# Reshaping a nanobody against a DNA ligase BRCT domain

The target is the BRCT domain of DNA ligase from *Wolbachia pipientis* subsp. *Culex pipiens*.

Target sequence: SSDSFLNNKIIVFTGKLRAMSRGEAKVRAKVLGAKISSSLSTKTDYLIAGEDPGSKYKKAMELGVEILDEEQWNRLC

Starting nanobody, numbered sequentially along the chain: QLQLVESGGGLVQAGGSLRLSCTASGSTYSMGWFRQGPGKEREFVAYINARGDLTYYADSVKGRFTISRDNAKNTLYLQMNSLKSEDTAVYYCAANYRAGTRRYLVWGKGTRVTVSS

The predicted pose of the binder on its target:
Amino acid sequence: SSDSFLNNKIIVFTGKLRAMSRGEAKVRAKVLGAKISSSLSTKTDYLIAGEDPGSKYKKAMELGVEILDEEQWNRLC
Amino acid sequence: QLQLVESGGGLVQAGGSLRLSCTASGSTYSMGWFRQGPGKEREFVAYINARGDLTYYADSVKGRFTISRDNAKNTLYLQMNSLKSEDTAVYYCAANYRAGTRRYLVWGKGTRVTVSS
Repeated sequence: SSDSFLNNKIIVFTGKLRAMSRGEAKVRAKVLGAKISSSLSTKTDYLIAGEDPGSKYKKAMELGVEILDEEQWNRLC
Repeated sequence: QLQLVESGGGLVQAGGSLRLSCTASGSTYSMGWFRQGPGKEREFVAYINARGDLTYYADSVKGRFTISRDNAKNTLYLQMNSLKSEDTAVYYCAANYRAGTRRYLVWGKGTRVTVSS
């Protein structure tokens, strides 16, 4: 929607979210107008990093993908 | 064209501390530090987002290194405490930069850190 920071943005989730399941996160992302991808690419706008994100920080940096943590994600929902 | 210039490298004894700086010629998005030790591949050290409120560290430096940034000065920092000989490397600043619709990862020339035992 016009209120959503994530409208028309491509996002990827990584790691475990504490406050919601991946299924819940997908529903909320769709309400915000976001598109979810399973893997990082140069088209990804944001990586939503839960716990234990692994090597995704390095890859996000290399691809120019900005990272939001779970608290930042929760504030957008 | 964004330019990154690192400084603050040098020779330090094990257990010591050193602070690296990286000045960007303009505004950047996320930034980070990487390093390349003798005979090794370049490796990730630390990440900081554009606002400076989200950081992430490689396990090998967690608890000893602190990344921070001062956006008013376009400057990135790495405070390195409890240095070990394994930290000997050339340290590179990296920054995400955007021009138009294009995204770039820009690198500095590096600053050398040598930790003597």

Every structure and binding effect here comes from computation, not measurement.

## The target's loops at D45 and G64

The first design changes the nanobody by D53S+R103S+Y104R, and its predicted affinity is far lower than that of the start, which remains the running best. In the binder's CDR3 loop, R103 forms a salt bridge with target D45 and hydrogen bonds to the backbone of T44 and G64. Serine has neither the charge nor the reach for this. Binder D53 and Y104 make little contact, so R103S is the leading suspect, although the variant cannot be placed reliably on the target.

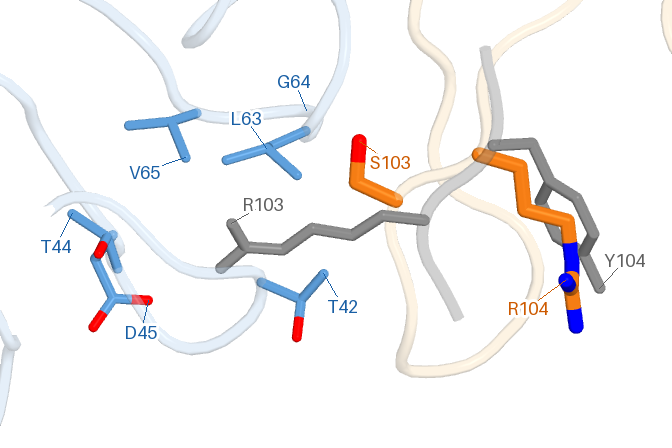
R103S+Y104R laid onto the earlier pose near target T44, D45 and G64, with old side chains gray, new ones orange and target residues blue. Only one of the repeated predictions is pictured each time, with dashes for its possible hydrogen bonds; some don't hold up in repeat predictions, and the text doesn't count them.

N49H+N96T is predicted to bind far more weakly than the running best. Binder N96, also in CDR3, hydrogen bonds to the backbone of target M61 and rests against G64, while binder N49 is peripheral. No clear binding mode emerges, but the shorter, branched threonine may fail to reach that backbone.

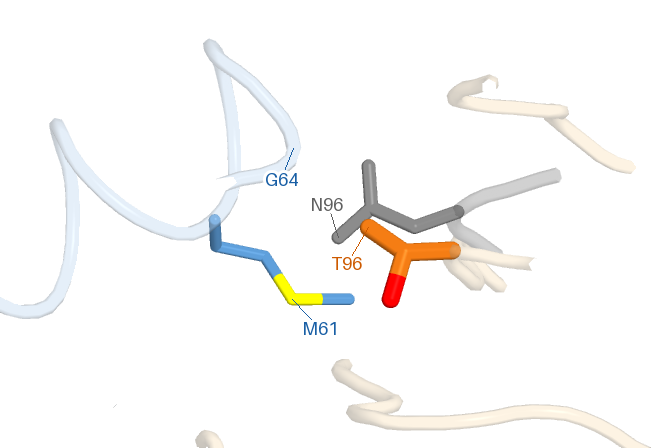
N96T beside target M61 and G64.

With L54V+R103S+Y104R, predicted affinity is far lower. The design gives up the R103 side chain and shortens binder L54, a CDR2 residue lying against target I67, L68 and D69. Either loss could contribute to its uncertain placement.

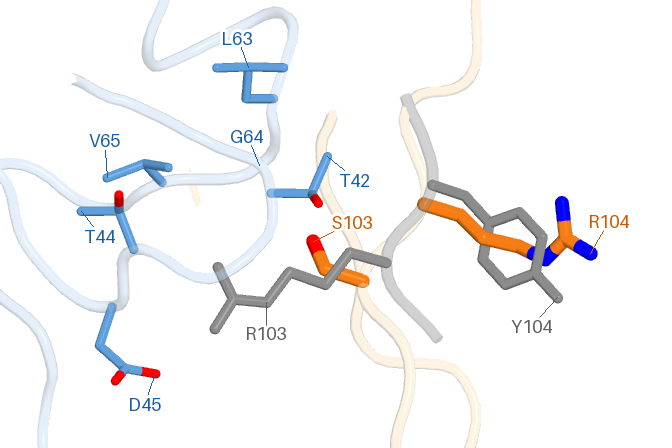
R103S+Y104R overlaid on the earlier pose, near target T44, D45 and G64.

## The target's E66–I67 strand and neighboring loops

S30G+L54V lowers predicted affinity. Binder S30, in CDR1, hydrogen bonds to target E66 through both backbone and side chain. Glycine removes the hydroxyl and may loosen the loop, while valine offers less hydrophobic reach than leucine. The new contacts are unresolved.

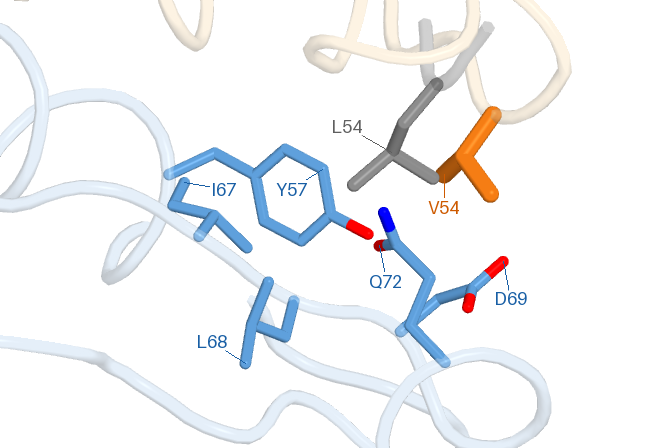
L54V near target I67, L68 and D69.

The design Y29R+R51P+N96Q is predicted to bind more weakly. It removes the binder's Y29 ring from target E66 and lengthens the amide that reaches the target's M61 backbone. Binder R51 only grazes target Q72, but proline could distort CDR2. Without a dependable pose, all these explanations stay open.

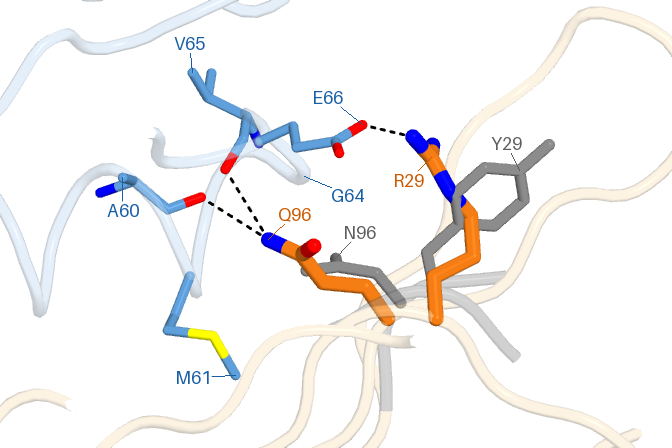
N96Q and Y29R beside target M61, G64 and E66.

For M31Y+Y47F+L105Y, predicted affinity is far lower. Binder Y47, at the base of CDR2, sits against target Y57, M61 and I67, and phenylalanine keeps its ring but drops its hydroxyl. Binder M31 skims target M61, and binder L105 meets target E62. Tyrosines there might crowd the target helix, though no reliable complex confirms it.

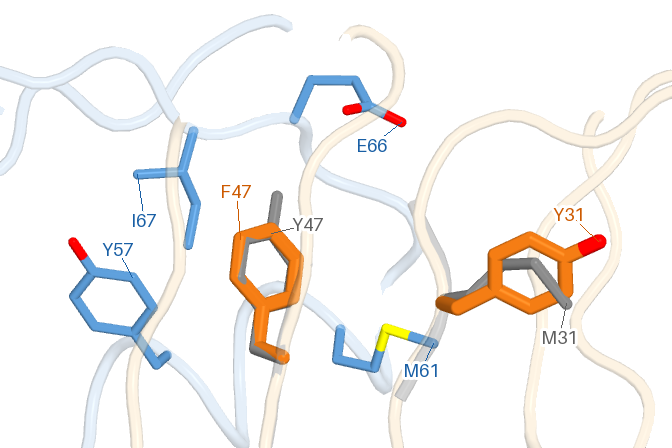
Y47F and M31Y laid onto the earlier pose, with target Y57, M61, E66 and I67.

L54V+R103S is predicted to bind far more weakly, and its position is unsettled. Binder Y104 is intact, so trimming the contact with target I67–D69 while removing the salt bridge to D45 appears damaging enough without Y104R.

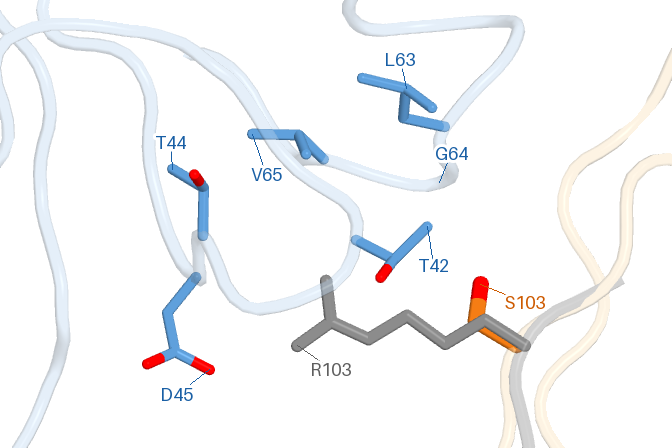
R103S superimposed on the earlier pose near target T44, D45 and G64.

R103S+Y104R gives far lower predicted affinity. The arginine effectively moves along CDR3 to a position with no lasting target contact, and no clear pose results. A nearby positive charge apparently cannot replace one aimed at target D45 and the surrounding backbone.

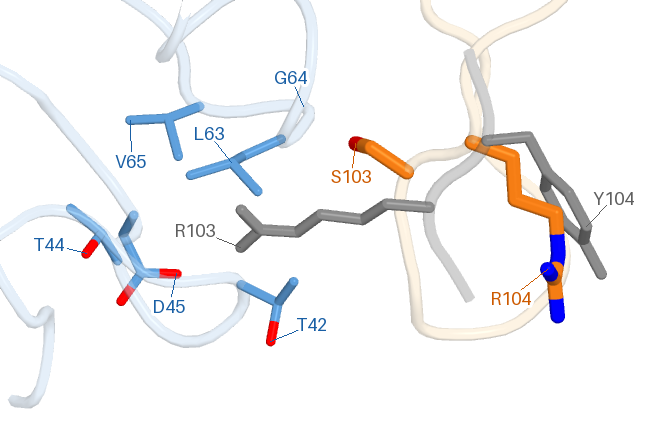
R103S+Y104R on the earlier pose, beside target T42, T44, D45 and G64.

Predicted affinity is lower for D53S+R103S. Binder D53 merely brushes target Q72, so losing the arginine's network is again the likelier cause. The drop is smaller than in the other R103S designs, a difference the unresolved contacts cannot explain.

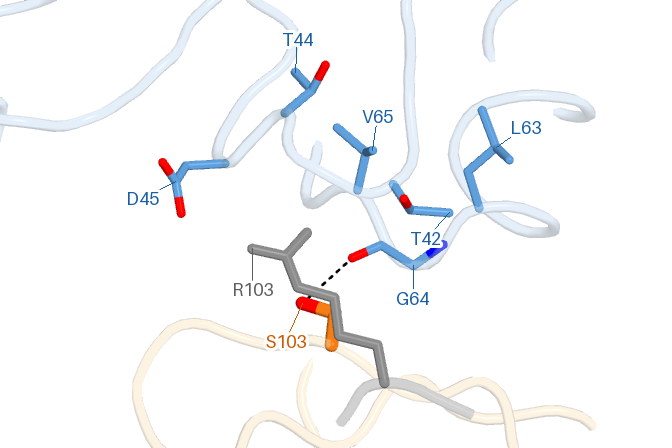
R103S with target T44, D45 and G64.

S30G+Y104R is predicted to bind far more weakly. Binder R103 survives, but the serine hydroxyl that bonds to target E66 is gone, and the placement is doubtful. Replacing Y104 may also disturb the shape of CDR3, since a residue can support a loop without touching the target.

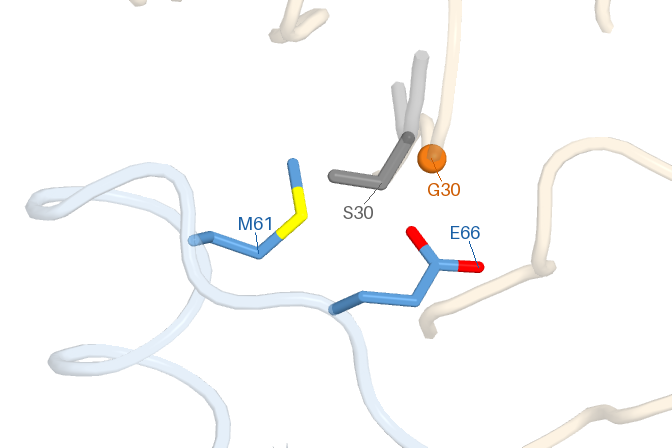
S30G near target M61 and E66.

Y29G+S30G+L54S has lower predicted affinity. It strips the CDR1 side chains facing target E66 and sets a small polar residue where leucine covered I67 and L68. Lost packing and a floppier loop are plausible causes, though the new arrangement is unknown.

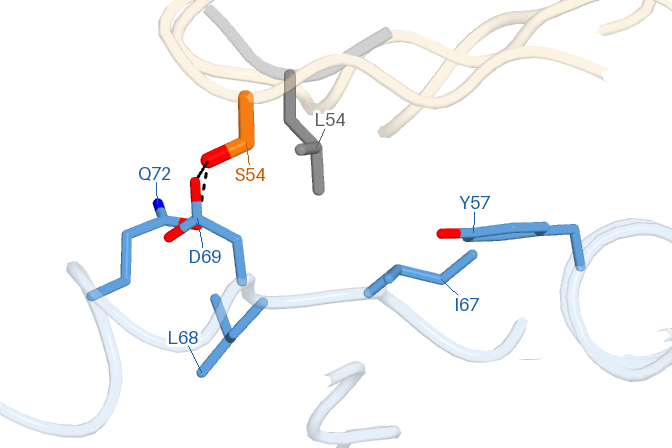
L54S beside target I67, L68 and D69.

## The target's surface from Y57 to Q72

M31D+Y56L is predicted to bind more tightly and becomes the running best. Binder Y56, at the end of CDR2, lay against target P53 and Y57 and bonded to the G54 backbone. Leucine gives up that bond and spans target Y57 and I67, a hydrophobic pairing that suits it. Binder position 31 only skims target M61 before and after.

Elsewhere, binder Y29 and Y47 gain hydrogen bonds to the backbone of target G64 and I67 respectively, while binder S30 loses its bond to E66. The gain may therefore reflect a resettling of the interface, and neither substitution can take sole credit.

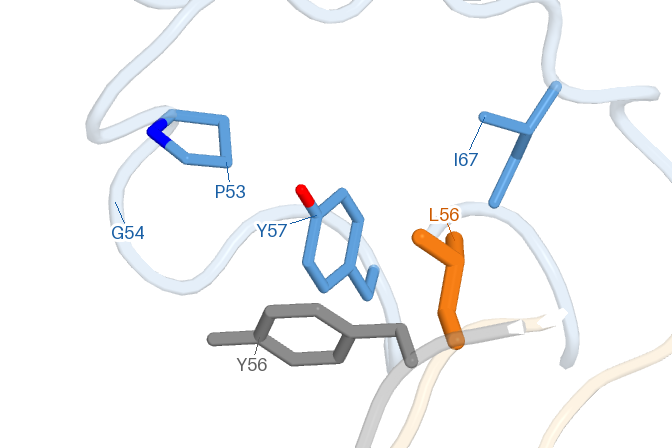
Y56L among target P53, G54, Y57 and I67.

Adding N49Y+N96Y to this running best makes predicted affinity far lower. Binder N49 hardly reaches target Q72, but N96 still bonds to the target's M61 backbone beside G64, where a ring probably fits poorly. The variant has no trustworthy pose. Threonine, glutamine and tyrosine at 96 have all accompanied losses, suggesting a need for asparagine's particular geometry.

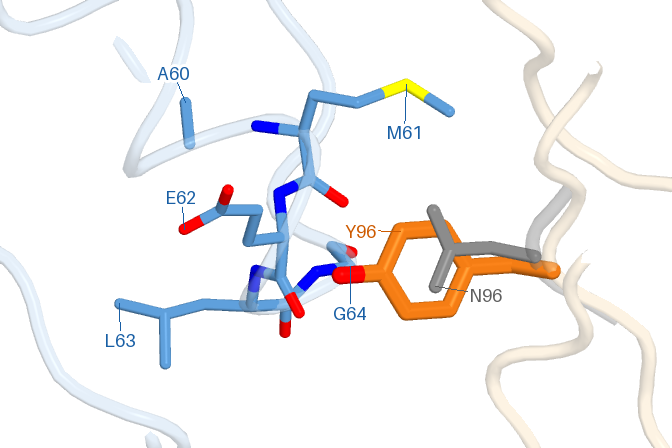
N96Y laid onto the earlier pose near target M61 and G64.

S30G+L54V, applied to the running best, raises predicted affinity and is carried forward. Binder V54 keeps leucine's contacts with target L68, D69 and Q72 but releases I67, and G30 just grazes target M61. In CDR3, N96 and L105 now press against target M61, and R103 against G64.

This same pair lowered predicted affinity in the starting design. By now, however, binder S30 has already lost its bond to target E66, so glycine probably costs less. A substitution's value depends on the sequence around it.

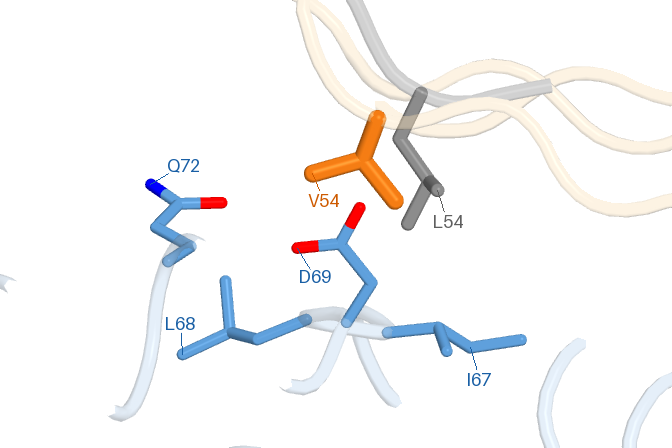
L54V with target I67, L68, D69 and Q72.

D53P+V54Y is predicted to bind far more weakly. The compact binder V54 fits against target L68, D69 and Q72, where tyrosine may be too large. Binder D53 makes little contact, but proline could strain the CDR2 turn. The resulting complex is too uncertain to tell.

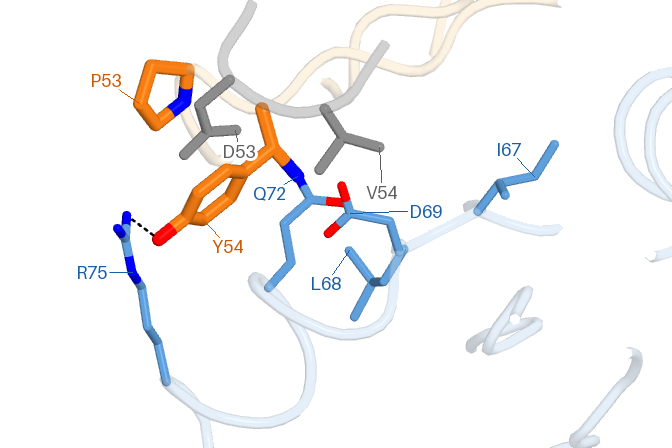
V54Y and D53P near target L68, D69, Q72 and R75.

With Y47M+D53S+L56Y, predicted affinity is higher, giving a new running best. Binder M47 surrenders tyrosine's bond to the target's I67 backbone and nestles against Y57 and M61, while binder N49 takes up bonding and packing at I67. Binder S53 touches and hydrogen bonds to target D69, which the former aspartate may have repelled.

The restored binder Y56 lies along target G54, S55 and Y57. In the framework, F44 shifts from target Y57 to K58, which binder F34 leaves, and binder V54 loses target L68. These rearrangements come together, so the benefit belongs to the set.

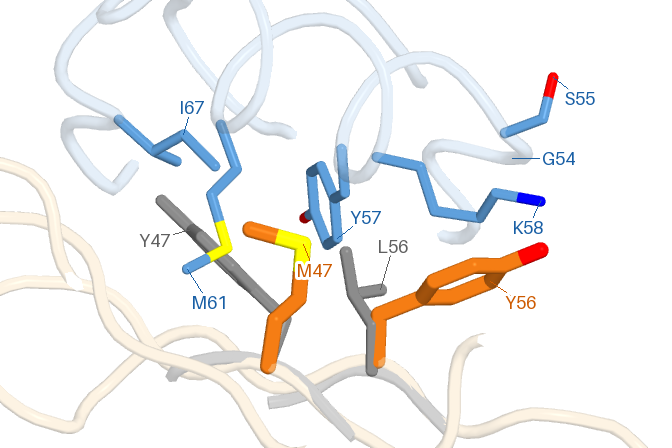
L56Y and Y47M near target G54, Y57, M61 and I67, with the old binder laid onto the new pose.

## The target's G64 loop and acidic side chains

Y29A+G32N+N96D has far lower predicted affinity than the running best. Alanine cannot reproduce binder Y29's packing against target G64 and E66 or its bond to the G64 backbone. Aspartate at 96 matches asparagine in size but cannot donate a hydrogen bond to the target's M61 carbonyl, and binder N32 adds bulk nearby. Any of these might explain why no firm pose is found.

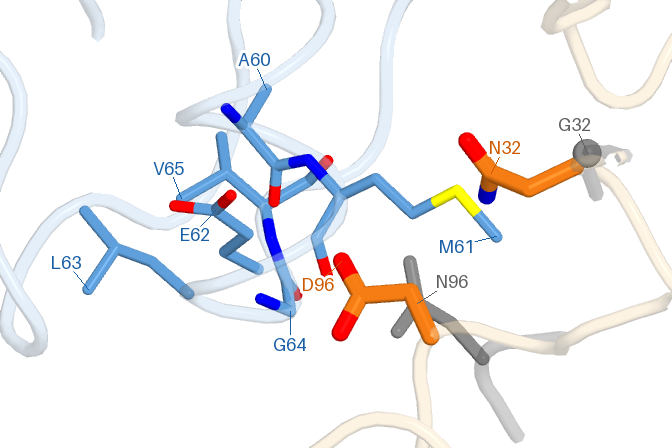
N96D and G32N overlaid on the earlier pose near target M61 and G64.

R98Y+R103N is predicted to bind far more weakly. Binder R98's salt bridge with target E66 becomes a hydrogen bond from tyrosine. Binder R103 had bonded to the backbone of target T42, T44 and G64, whereas asparagine only brushes L63 and G64. This edge seems to favor long, positively charged donors.

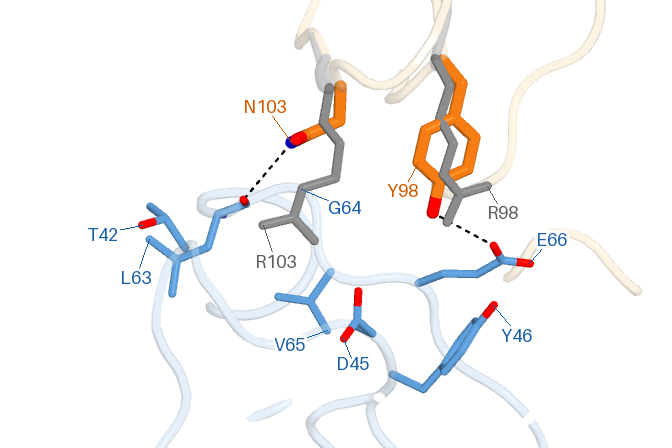
R103N and R98Y with target T42, D45, G64 and E66.

For Y29G+R51G, predicted affinity is far lower. Binder R51, marginal at the start, now forms salt bridges with target D69 and E71 and leans on Q72. Glycines remove both this side chain and the ring facing target G64 and E66, probably loosening CDR1 and CDR2 as well. The variant's placement is unclear.

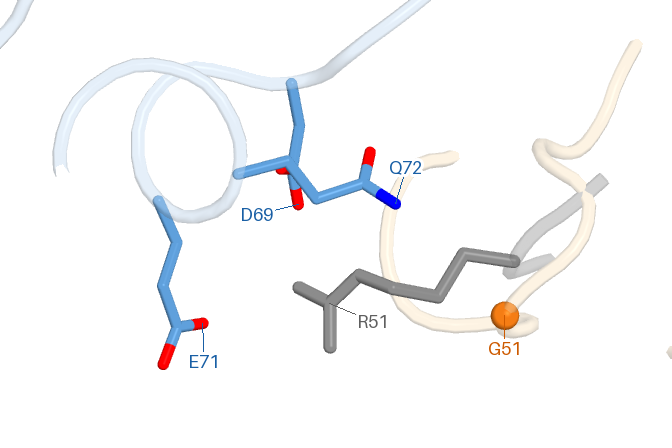
R51G beside target D69, E71 and Q72.

## The whole interface

The best design overall carries S30G+M31D+Y47M+D53S+L54V, with position 56 back to tyrosine. It is predicted to bind far more tightly than the start, and its interface is modelled with confidence.

Its sequence: QLQLVESGGGLVQAGGSLRLSCTASGSTYGDGWFRQGPGKEREFVAMINARGSVTYYADSVKGRFTISRDNAKNTLYLQMNSLKSEDTAVYYCAANYRAGTRRYLVWGKGTRVTVSS

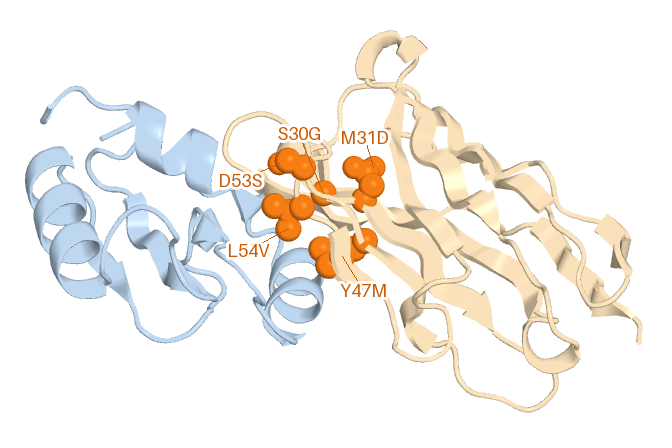
The whole complex, with the target pale blue, the binder pale orange and side chains that differ from the start as orange spheres.

The predictions favor a binder with a hydrophobic center. Binder F34, F44, M47, V54 and Y56 together cover target Y57, K58, M61 and I67, with flexible methionine at 47 and compact valine at 54. Around them, well-placed hydrogen-bonding side chains meet exposed target backbone: binder Y29 at G64, N49 at I67, N96 at M61, and R103 at T42, T44 and G64. The target's acids pair with basic or neutral polar partners: binder R98 with E66, R51 with D69 and E71, and S53 with D69.

The predictions disfavor designs that shorten binder R103, replace N96 or Y29, or put proline and extra bulk into CDR2. Because the substitutions all come in groups, these preferences are inferences, and one that fares poorly can deserve another look once its neighbors have changed.